The target was a putative phage-related protein from Enterobacterales.

Target sequence: MTHPAEIPAQPVVRDRWGGWTHPAFFEPARGEFEAPGEFTAWLAEHHLVSATTWMENEVDEWQMARFRQTGSCSDWSPSRPPGDDWFTGSIHDTEDGPVCIWLRPCRDKDAA

Starting minibinder sequence: SVEAVERILRSVLAEFFYIKDLLAKTGSSEEKKIYAEIAKILRGIIKELIVLIMIMEEEERRRRQ

Computed backbone of the complex, before any changes:
């Protein structure tokens, strides 16, 4: 049995809508990001920790209005969480607005 | 054309956010259920239109090569 595939950081090249998803990022069984626990299990399988940044919590009302009018969050630069080794897992829209999911390797101290 | 689909997308975006605003303002649980279902439908349409635009743009790019 090989090691669980390590998911290396990759250069982020966002589409015109501001979206980008790491090629190895989580793929829910039904093709939607709605199944409870599937993402948590995926993180555990790949020894990853996640953090979430929401556009609405970081940008002014003008930037949000532009997103609502155009469908594009390409002018949003999601804030990196504190700490080392965070890389982008996905930048995508949700029912509650655009989100950036950050990933980093799980560490022994995270488990303890 | 891509432009025509984008105009439709902008209209559906406007309706989606209108419904989200109604959801936030209503106190009626019956109305909330209806508006939530409409919002779900509109969001599904938005996602499909974005995918369609990206497909159309990719096809145009391929034809120009």
């Amino acid at each position: 049995m090989t090691h669980p595939a390590e998911i290396p950081a990759q250069p982020v090249v966002r589409d015109r809508w501001g979206g980008w998803t790491h090629p190895a990022f989580f793929e829910p069984a039904r093709g939607e990001f709605e199944a409870p626990g599937e993402f948590t299990a995926w993180l555990a399988e790949h020894h990853l920790v996640s953090a979430t940044t929401w556009m609405e919590n970081e940008v002014d009302e003008w930037q949000m209005a532009r997103f609502r009018q155009t469908g594009s969050c390409s002018d949003w630069s999601p804030s990196r969480p504190p700490g080392d080794d965070w890389f982008t897992g996905s930048i995508h829209d949700t029912e509650d607005g655009p989100v950036c999911i950050w990933l980093r390797p799980c560490r022994d101290k995270d488990a303890a | 054309s891509v432009e025509a689909v984008e105009r439709i997308l902008r209209s559906v975006l406007a309706e989606f956010f209108y419904i989200k605003d109604l959801l936030a303002k209503t106190g009626s649980s019956e109305e909330k259920k209806i508006y939530a279902e409409i919002a779900k439908i509109l969001r599904g349409i938005i996602k499909e239109l974005i995918v369609l635009i990206m497909i159309m743009e990719e096809e145009e790019r391929r034809r120009r090569q």

All structures and changes in binding described here were predicted, not measured.

The first design carried Phe17Trp in the binder's first helix, where phenylalanine had rested against target Arg68. The calculation strongly favored it, and it became the best design so far. The tryptophan reached target Phe67 as well as Arg68, while binder Phe16 gained contact with target Glu95 and binder Lys20 formed a salt bridge with target Asp96. The indole may have helped this stretch of helix settle against the target.

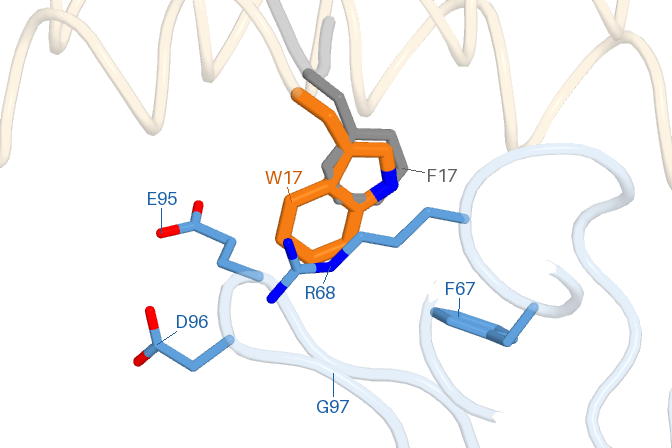
Phe17Trp near target Phe67, Arg68, Glu95 and Asp96, with the old side chain gray, the new one orange and target residues blue. In every panel, a dashed line is a polar contact in that particular model; only those that persist from model to model count as bonds in the text.

Lys20Phe and Glu57Trp came next. Binder Lys20 had bonded to target Asp96 and the Glu95 backbone, and Glu57, in the second helix, had paired with target Arg16. The design underperformed badly in silico, and no reliable bound structure emerged. Trading charged partners for aromatic rings probably hurt, though the substitutions could not be judged separately.

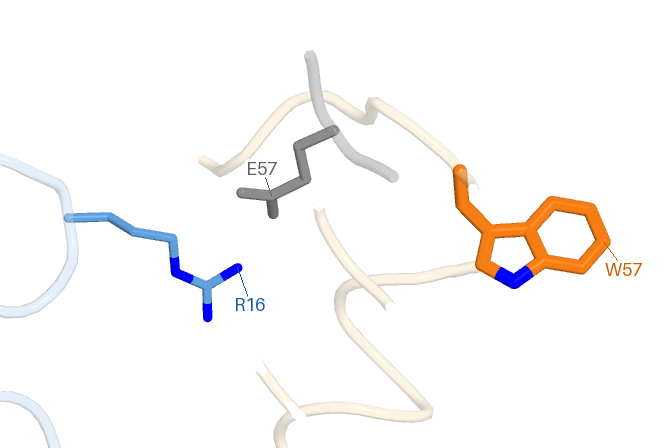
Glu57Trp beside target Arg16, overlaid on the earlier design's pose.

Arg43Phe replaced a second-helix arginine that had formed a salt bridge with target Asp93, hydrogen-bonded to the Asp93 and Thr94 backbones, and lain against Thr94 and Glu95. It was heavily disfavored by the calculation. The binder could not be placed with confidence, plausibly because this acidic patch had lost a positive partner with nothing to replace it.

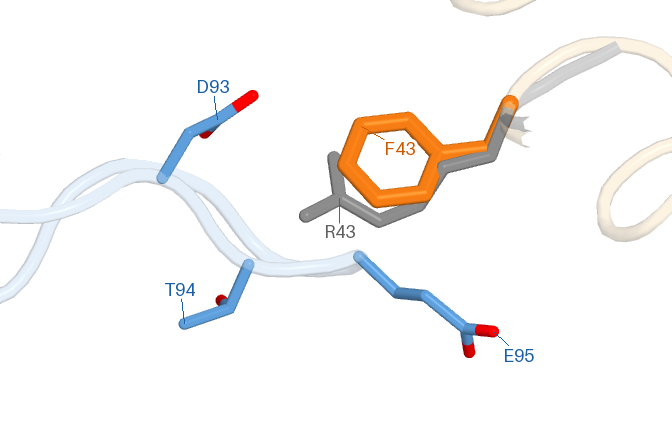
Arg43Phe by target Asp93, Thr94 and Glu95, overlaid on the earlier design's pose.

Arg43Phe was then combined with Ile50Lys, at a position where isoleucine had touched the target's Trp17. The pair outperformed the best design so far in silico, and both were carried forward with Phe17Trp. Binder Phe43 lay along target Asp93, Thr94 and Glu95. Binder Lys50 packed against target Trp17 and Gly71, made backbone hydrogen bonds with both, and formed a salt bridge with Asp93. Since Arg43Phe alone had fared poorly, the lysine made the difference, probably by taking over the charge pairing while also tying down the neighboring loops.

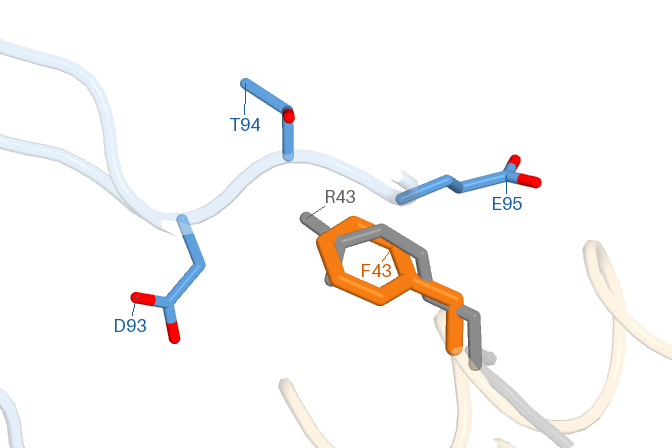
Arg43Phe with target Asp93, Thr94 and Glu95.

Arg10Leu and Leu13Met altered the first helix, where Arg10 had only grazed target Gln69 and Thr70, and Leu13 had sat against target Thr70 and Gly71. The calculation showed no clear preference, and neither was kept. Each new side chain made the same contacts as the old one, which likely explained the tie.

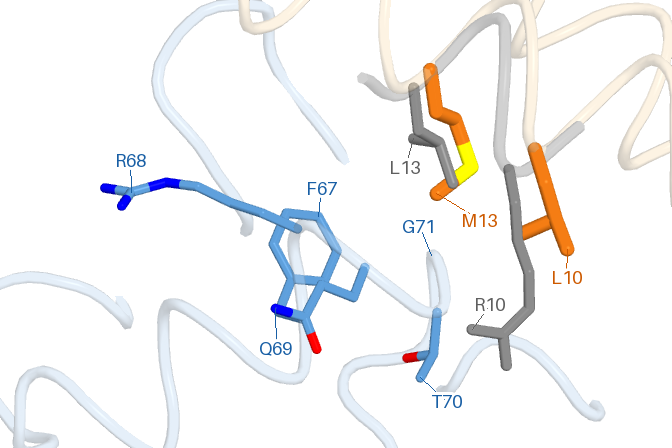
Leu13Met and Arg10Leu facing the target segment from Phe67 to Gly71.

The next design paired Phe43His with Lys47Leu. Binder Phe43 had covered target Asp93 through Glu95, and binder Lys47 had formed a salt bridge with target Glu32. It came out level with the best design so far and was set aside. Histidine preserved the packing and added hydrogen bonds to target Asp93 and the Thr94 backbone, while leucine gave up the salt bridge. A gain may have offset a loss, or both may have mattered little.

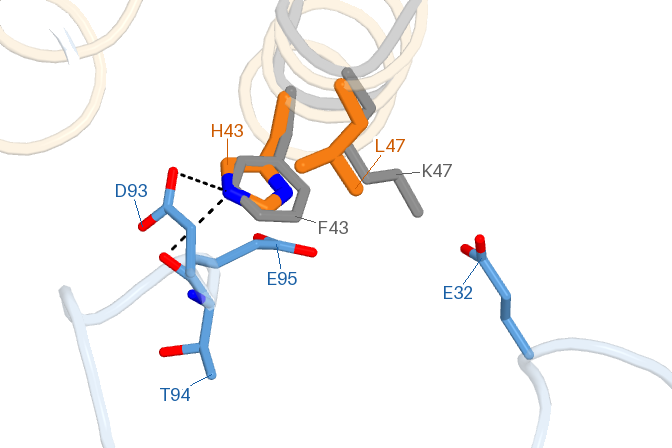
Phe43His and Lys47Leu with target Glu32, Asp93, Thr94 and Glu95.

Leu13Met was also tried alone, replacing the leucine against target Thr70 and Gly71. Predicted binding was essentially unchanged, so leucine stayed. Methionine touched the same residues, suggesting that another nonpolar side chain of similar size could serve here.

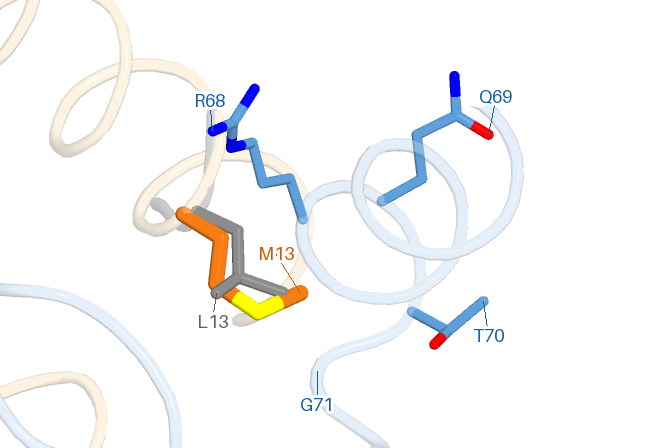
Leu13Met opposite target Arg68, Gln69, Thr70 and Gly71.

Val5Thr changed a binder residue with no lasting target contact, and the accompanying Phe43Tyr changed the ring lying over target Asp93 through Glu95. The design was neither favored nor disfavored, and was not retained. Threonine made no lasting contact either. Tyrosine kept the packing and hydrogen-bonded to target Asp93 and the Asp93 and Thr94 backbones, but those bonds perhaps only repaid the cost of displacing water.

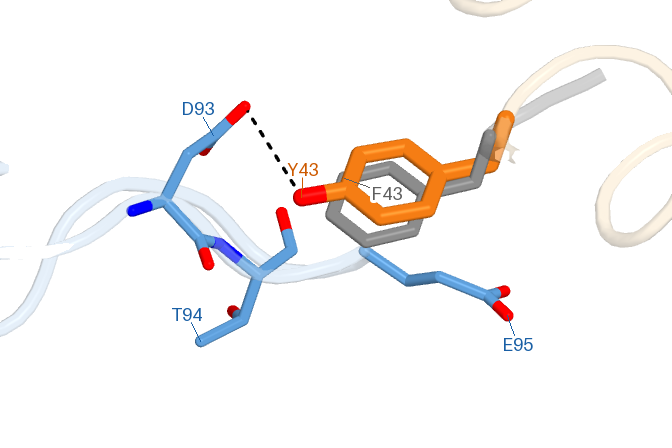
Phe43Tyr alongside target Asp93, Thr94 and Glu95.

Leu13His put a polar ring where leucine had met target Thr70 and Gly71. The calculation strongly disfavored it. Histidine contacted target Phe67, Arg68 and Gly71 and hydrogen-bonded to the Arg68 backbone, but binder Lys50 lost its hold on target Gly71 and its backbone bond with target Trp17. The new contacts seemed to come at the expense of a more valuable neighbor.

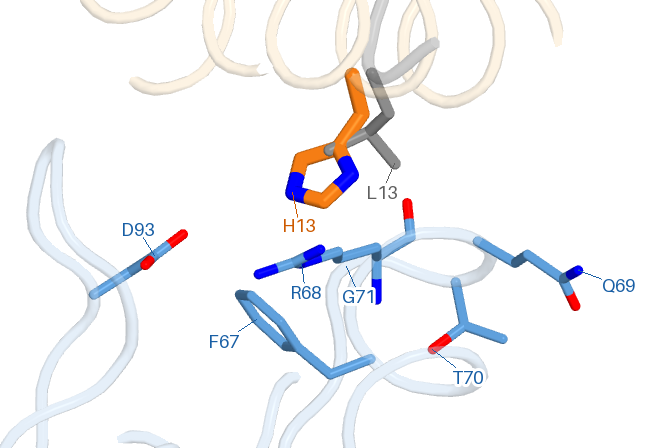
Leu13His among target Phe67, Arg68, Thr70, Gly71 and Asp93.

Phe16Val shortened a first-helix side chain that had leaned on target Glu95. This design underperformed in silico. Valine made no persistent contact with the target, and the salt bridge from binder Lys20 to target Asp96 disappeared. Binder Lys40 now touched Glu95, but apparently could not make up for the ring's support of this loop.

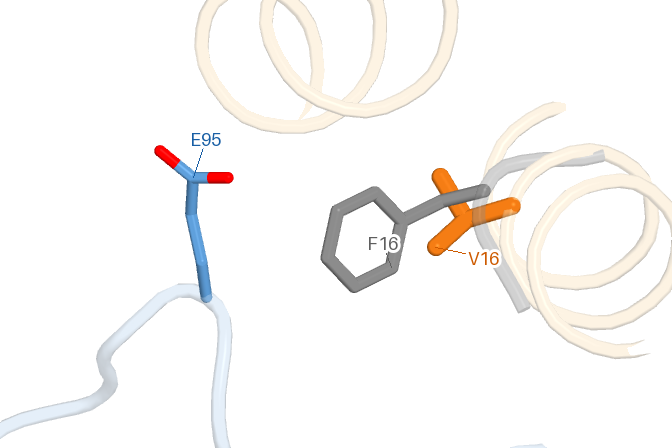
Phe16Val next to target Glu95.

Leu13Tyr and Phe43His were made together, replacing the leucine on target Thr70 and Gly71 and the phenylalanine on target Asp93 through Glu95. The combination was disfavored by the calculation. Tyrosine left Thr70, stayed on Gly71 and hydrogen-bonded to Asp93, while histidine made the same contacts as in its earlier design. Because histidine had been tolerated there, the bulky tyrosine was the likelier cause, although it was not tested alone.

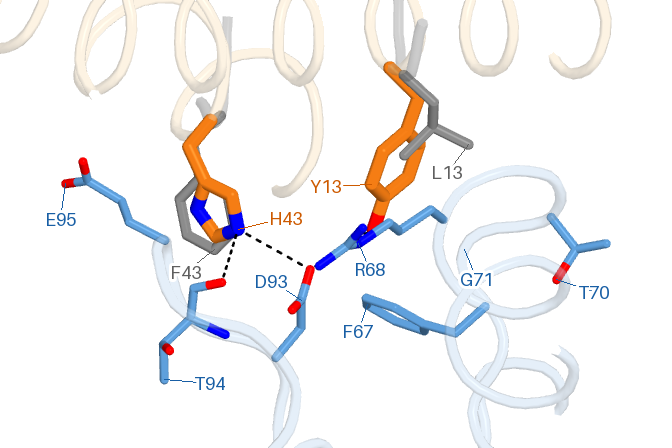
Phe43His and Leu13Tyr with target Thr70, Gly71, Asp93, Thr94 and Glu95.

Another design joined Lys20Tyr to Ile53Phe. The lysine had engaged target Asp96 and the Glu95 backbone, and the second-helix isoleucine had rested on target Arg16 and Trp17. It roughly matched the best design so far in silico and was not adopted. Tyrosine packed against Asp96 and hydrogen-bonded to it, and phenylalanine kept the isoleucine's partners. Binder Asp21 gained a salt bridge with target Arg68, while binder Glu6 lost its bridge to target Arg16. A neutral hydrogen-bond donor may therefore have been enough at position 20.

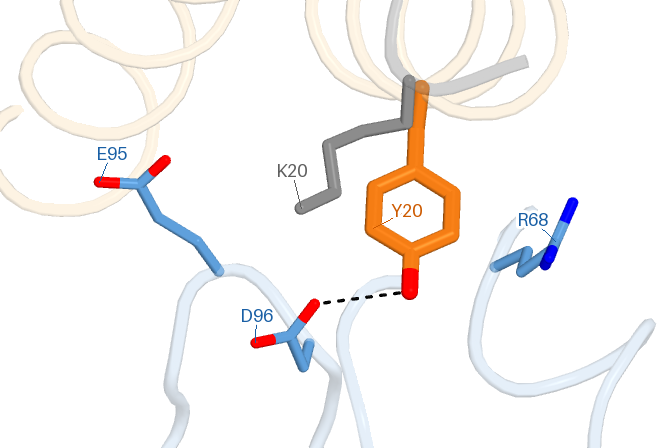
Lys20Tyr near target Arg68, Glu95 and Asp96.

Phe43Val removed the binder ring that had spanned target Asp93, Thr94 and Glu95. The calculation disfavored the change. Valine reached only Glu95, and binder Met54 lost contact with target Arg16. A short, branched side chain was probably too small to cover this surface.

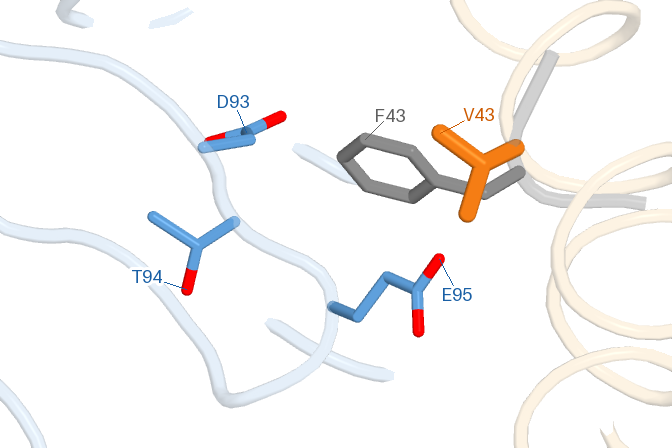
Phe43Val facing target Asp93, Thr94 and Glu95.

Trp17Asn exchanged the binder's tryptophan, which in the best design so far lay against target Arg68, for a small amide. The predicted result was about even, and tryptophan remained. Asparagine still touched Arg68 and also hydrogen-bonded to its backbone, which may have compensated for the smaller surface. Size alone thus seemed not to explain the earlier gain over phenylalanine.

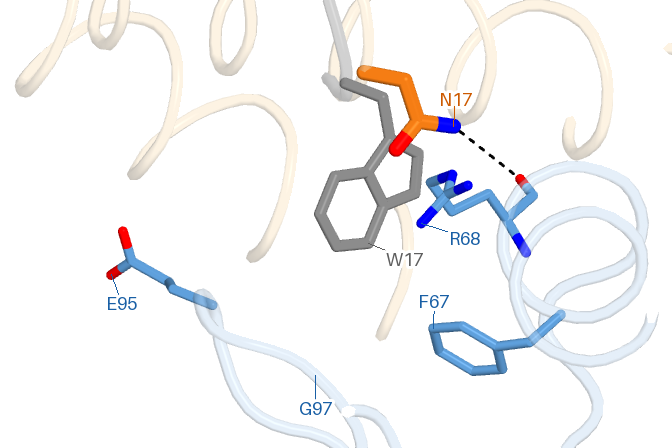
Binder Trp17Asn with target Phe67, Arg68, Glu95 and Gly97.

Leu13Arg with Lys50Leu moved a positive charge from the second helix to the first. Binder Leu13 had touched target Thr70 and Gly71, and binder Lys50 had linked target Trp17, Gly71 and Asp93. The design underperformed by a wide margin in silico. Arginine formed a salt bridge with Asp93, but the new leucine merely rested on target Trp17, and binder Ile53 and Met54 lost contacts along that loop. Pairing with Asp93 apparently could not replace everything the lysine had done, though the arginine may have carried its own cost.

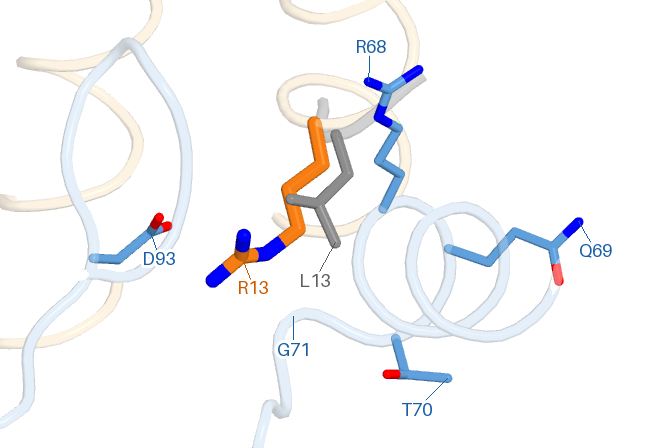
Leu13Arg beside target Arg68 through Gly71 and Asp93.

Leu9Arg and Lys40Ala replaced a first-helix leucine packed against target Trp17 and a second-helix lysine that only brushed target Phe33 and Glu95. The calculation disfavored the pair. Arginine stayed on Trp17 and bonded to the target's Thr70 backbone, but binder Leu13 slipped off target Gly71 and binder Lys50 lost its backbone hydrogen bonds. Crowding by the arginine was a plausible cause, although the alanine could not be ruled out.

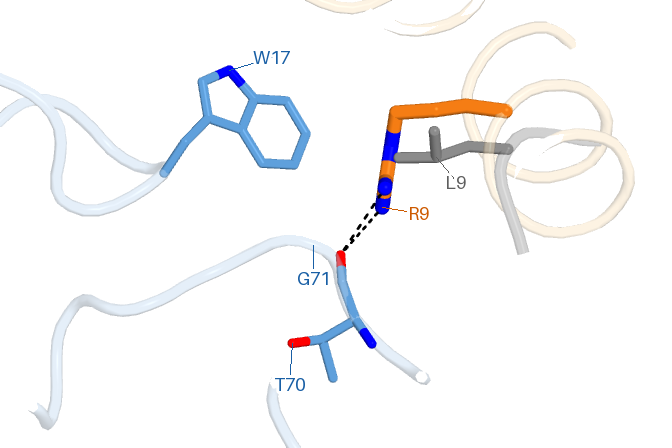
Leu9Arg with target Trp17, Thr70 and Gly71.

Lys50Val, made alone, replaced the lysine joining target Trp17, Gly71 and Asp93. It severely underperformed in silico. No trustworthy bound arrangement was found, so there were no new contacts to read. Valine presumably lacked both the reach and the charge that this site called for.

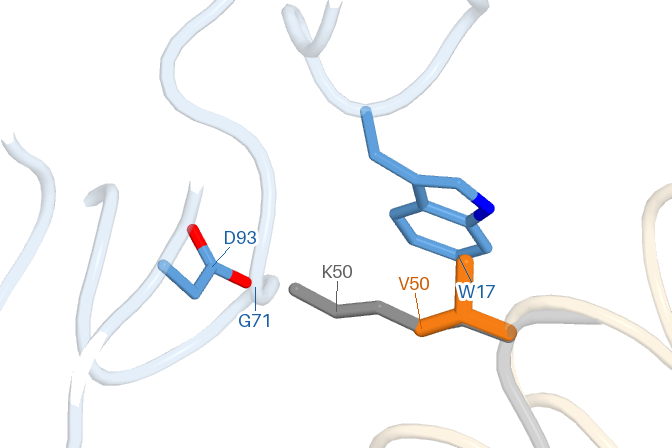
Lys50Val among target Trp17, Gly71 and Asp93, overlaid on the earlier design's pose.

Phe16Asp and Ile53Val changed the binder ring on target Glu95 and the isoleucine on target Arg16 and Trp17. This design was disfavored by the calculation. Valine kept the same partners, whereas aspartate made no stable contact and binder Lys20 again lost its salt bridge with target Asp96. The resemblance to Phe16Val pointed to the missing ring, perhaps along with repulsion from the acidic loop.

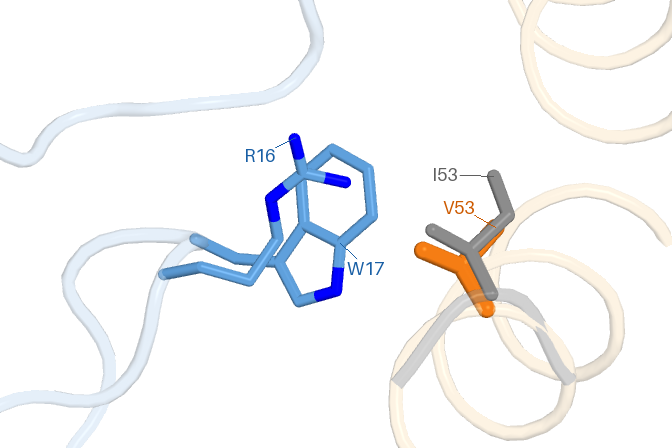
Ile53Val against target Arg16 and Trp17.

The best design overall carried Phe17Trp, Arg43Phe and Ile50Lys. It far outperformed the starting design in silico, and its interface was predicted with confidence.

Final sequence: SVEAVERILRSVLAEFWYIKDLLAKTGSSEEKKIYAEIAKILFGIIKELKVLIMIMEEEERRRRQ

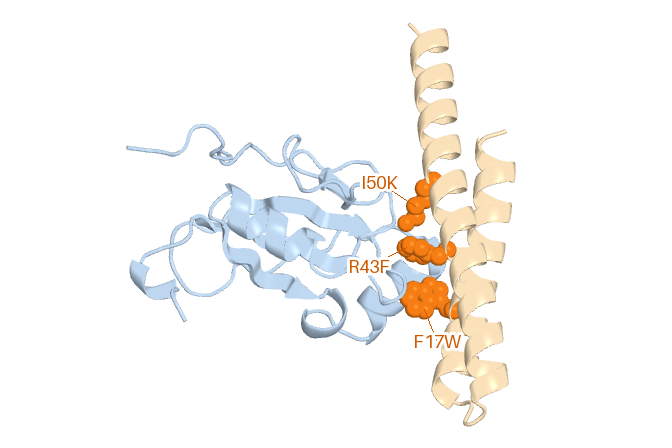
The whole final complex, with the target pale blue, the binder pale orange and the side chains that differ from the start as orange spheres.

Taken together, the predictions favored a binder with lysine at position 50, where it could pair with target Asp93 while holding target Trp17 and Gly71. With that lysine present, binder position 43 suited a ring over target Asp93 through Glu95: phenylalanine, or tyrosine or histidine in the combinations tried. They also favored phenylalanine at binder position 16 against target Glu95, leucine or methionine at 13 against target Thr70 and Gly71, and tryptophan or asparagine at 17 against target Arg68. Less directly, they supported a hydrogen-bond donor at binder position 20 for target Asp96, nonpolar side chains at 9, 53 and 54 around target Trp17, and glutamate at 57 beside target Arg16.

The predictions argued against small side chains at binder positions 16 and 43, polar or bulky ones at 13, and leaving target Asp93 without a positive partner. Added hydrogen bonds brought no predicted gain in themselves, and designs that made them while disturbing binder Lys50 were disfavored.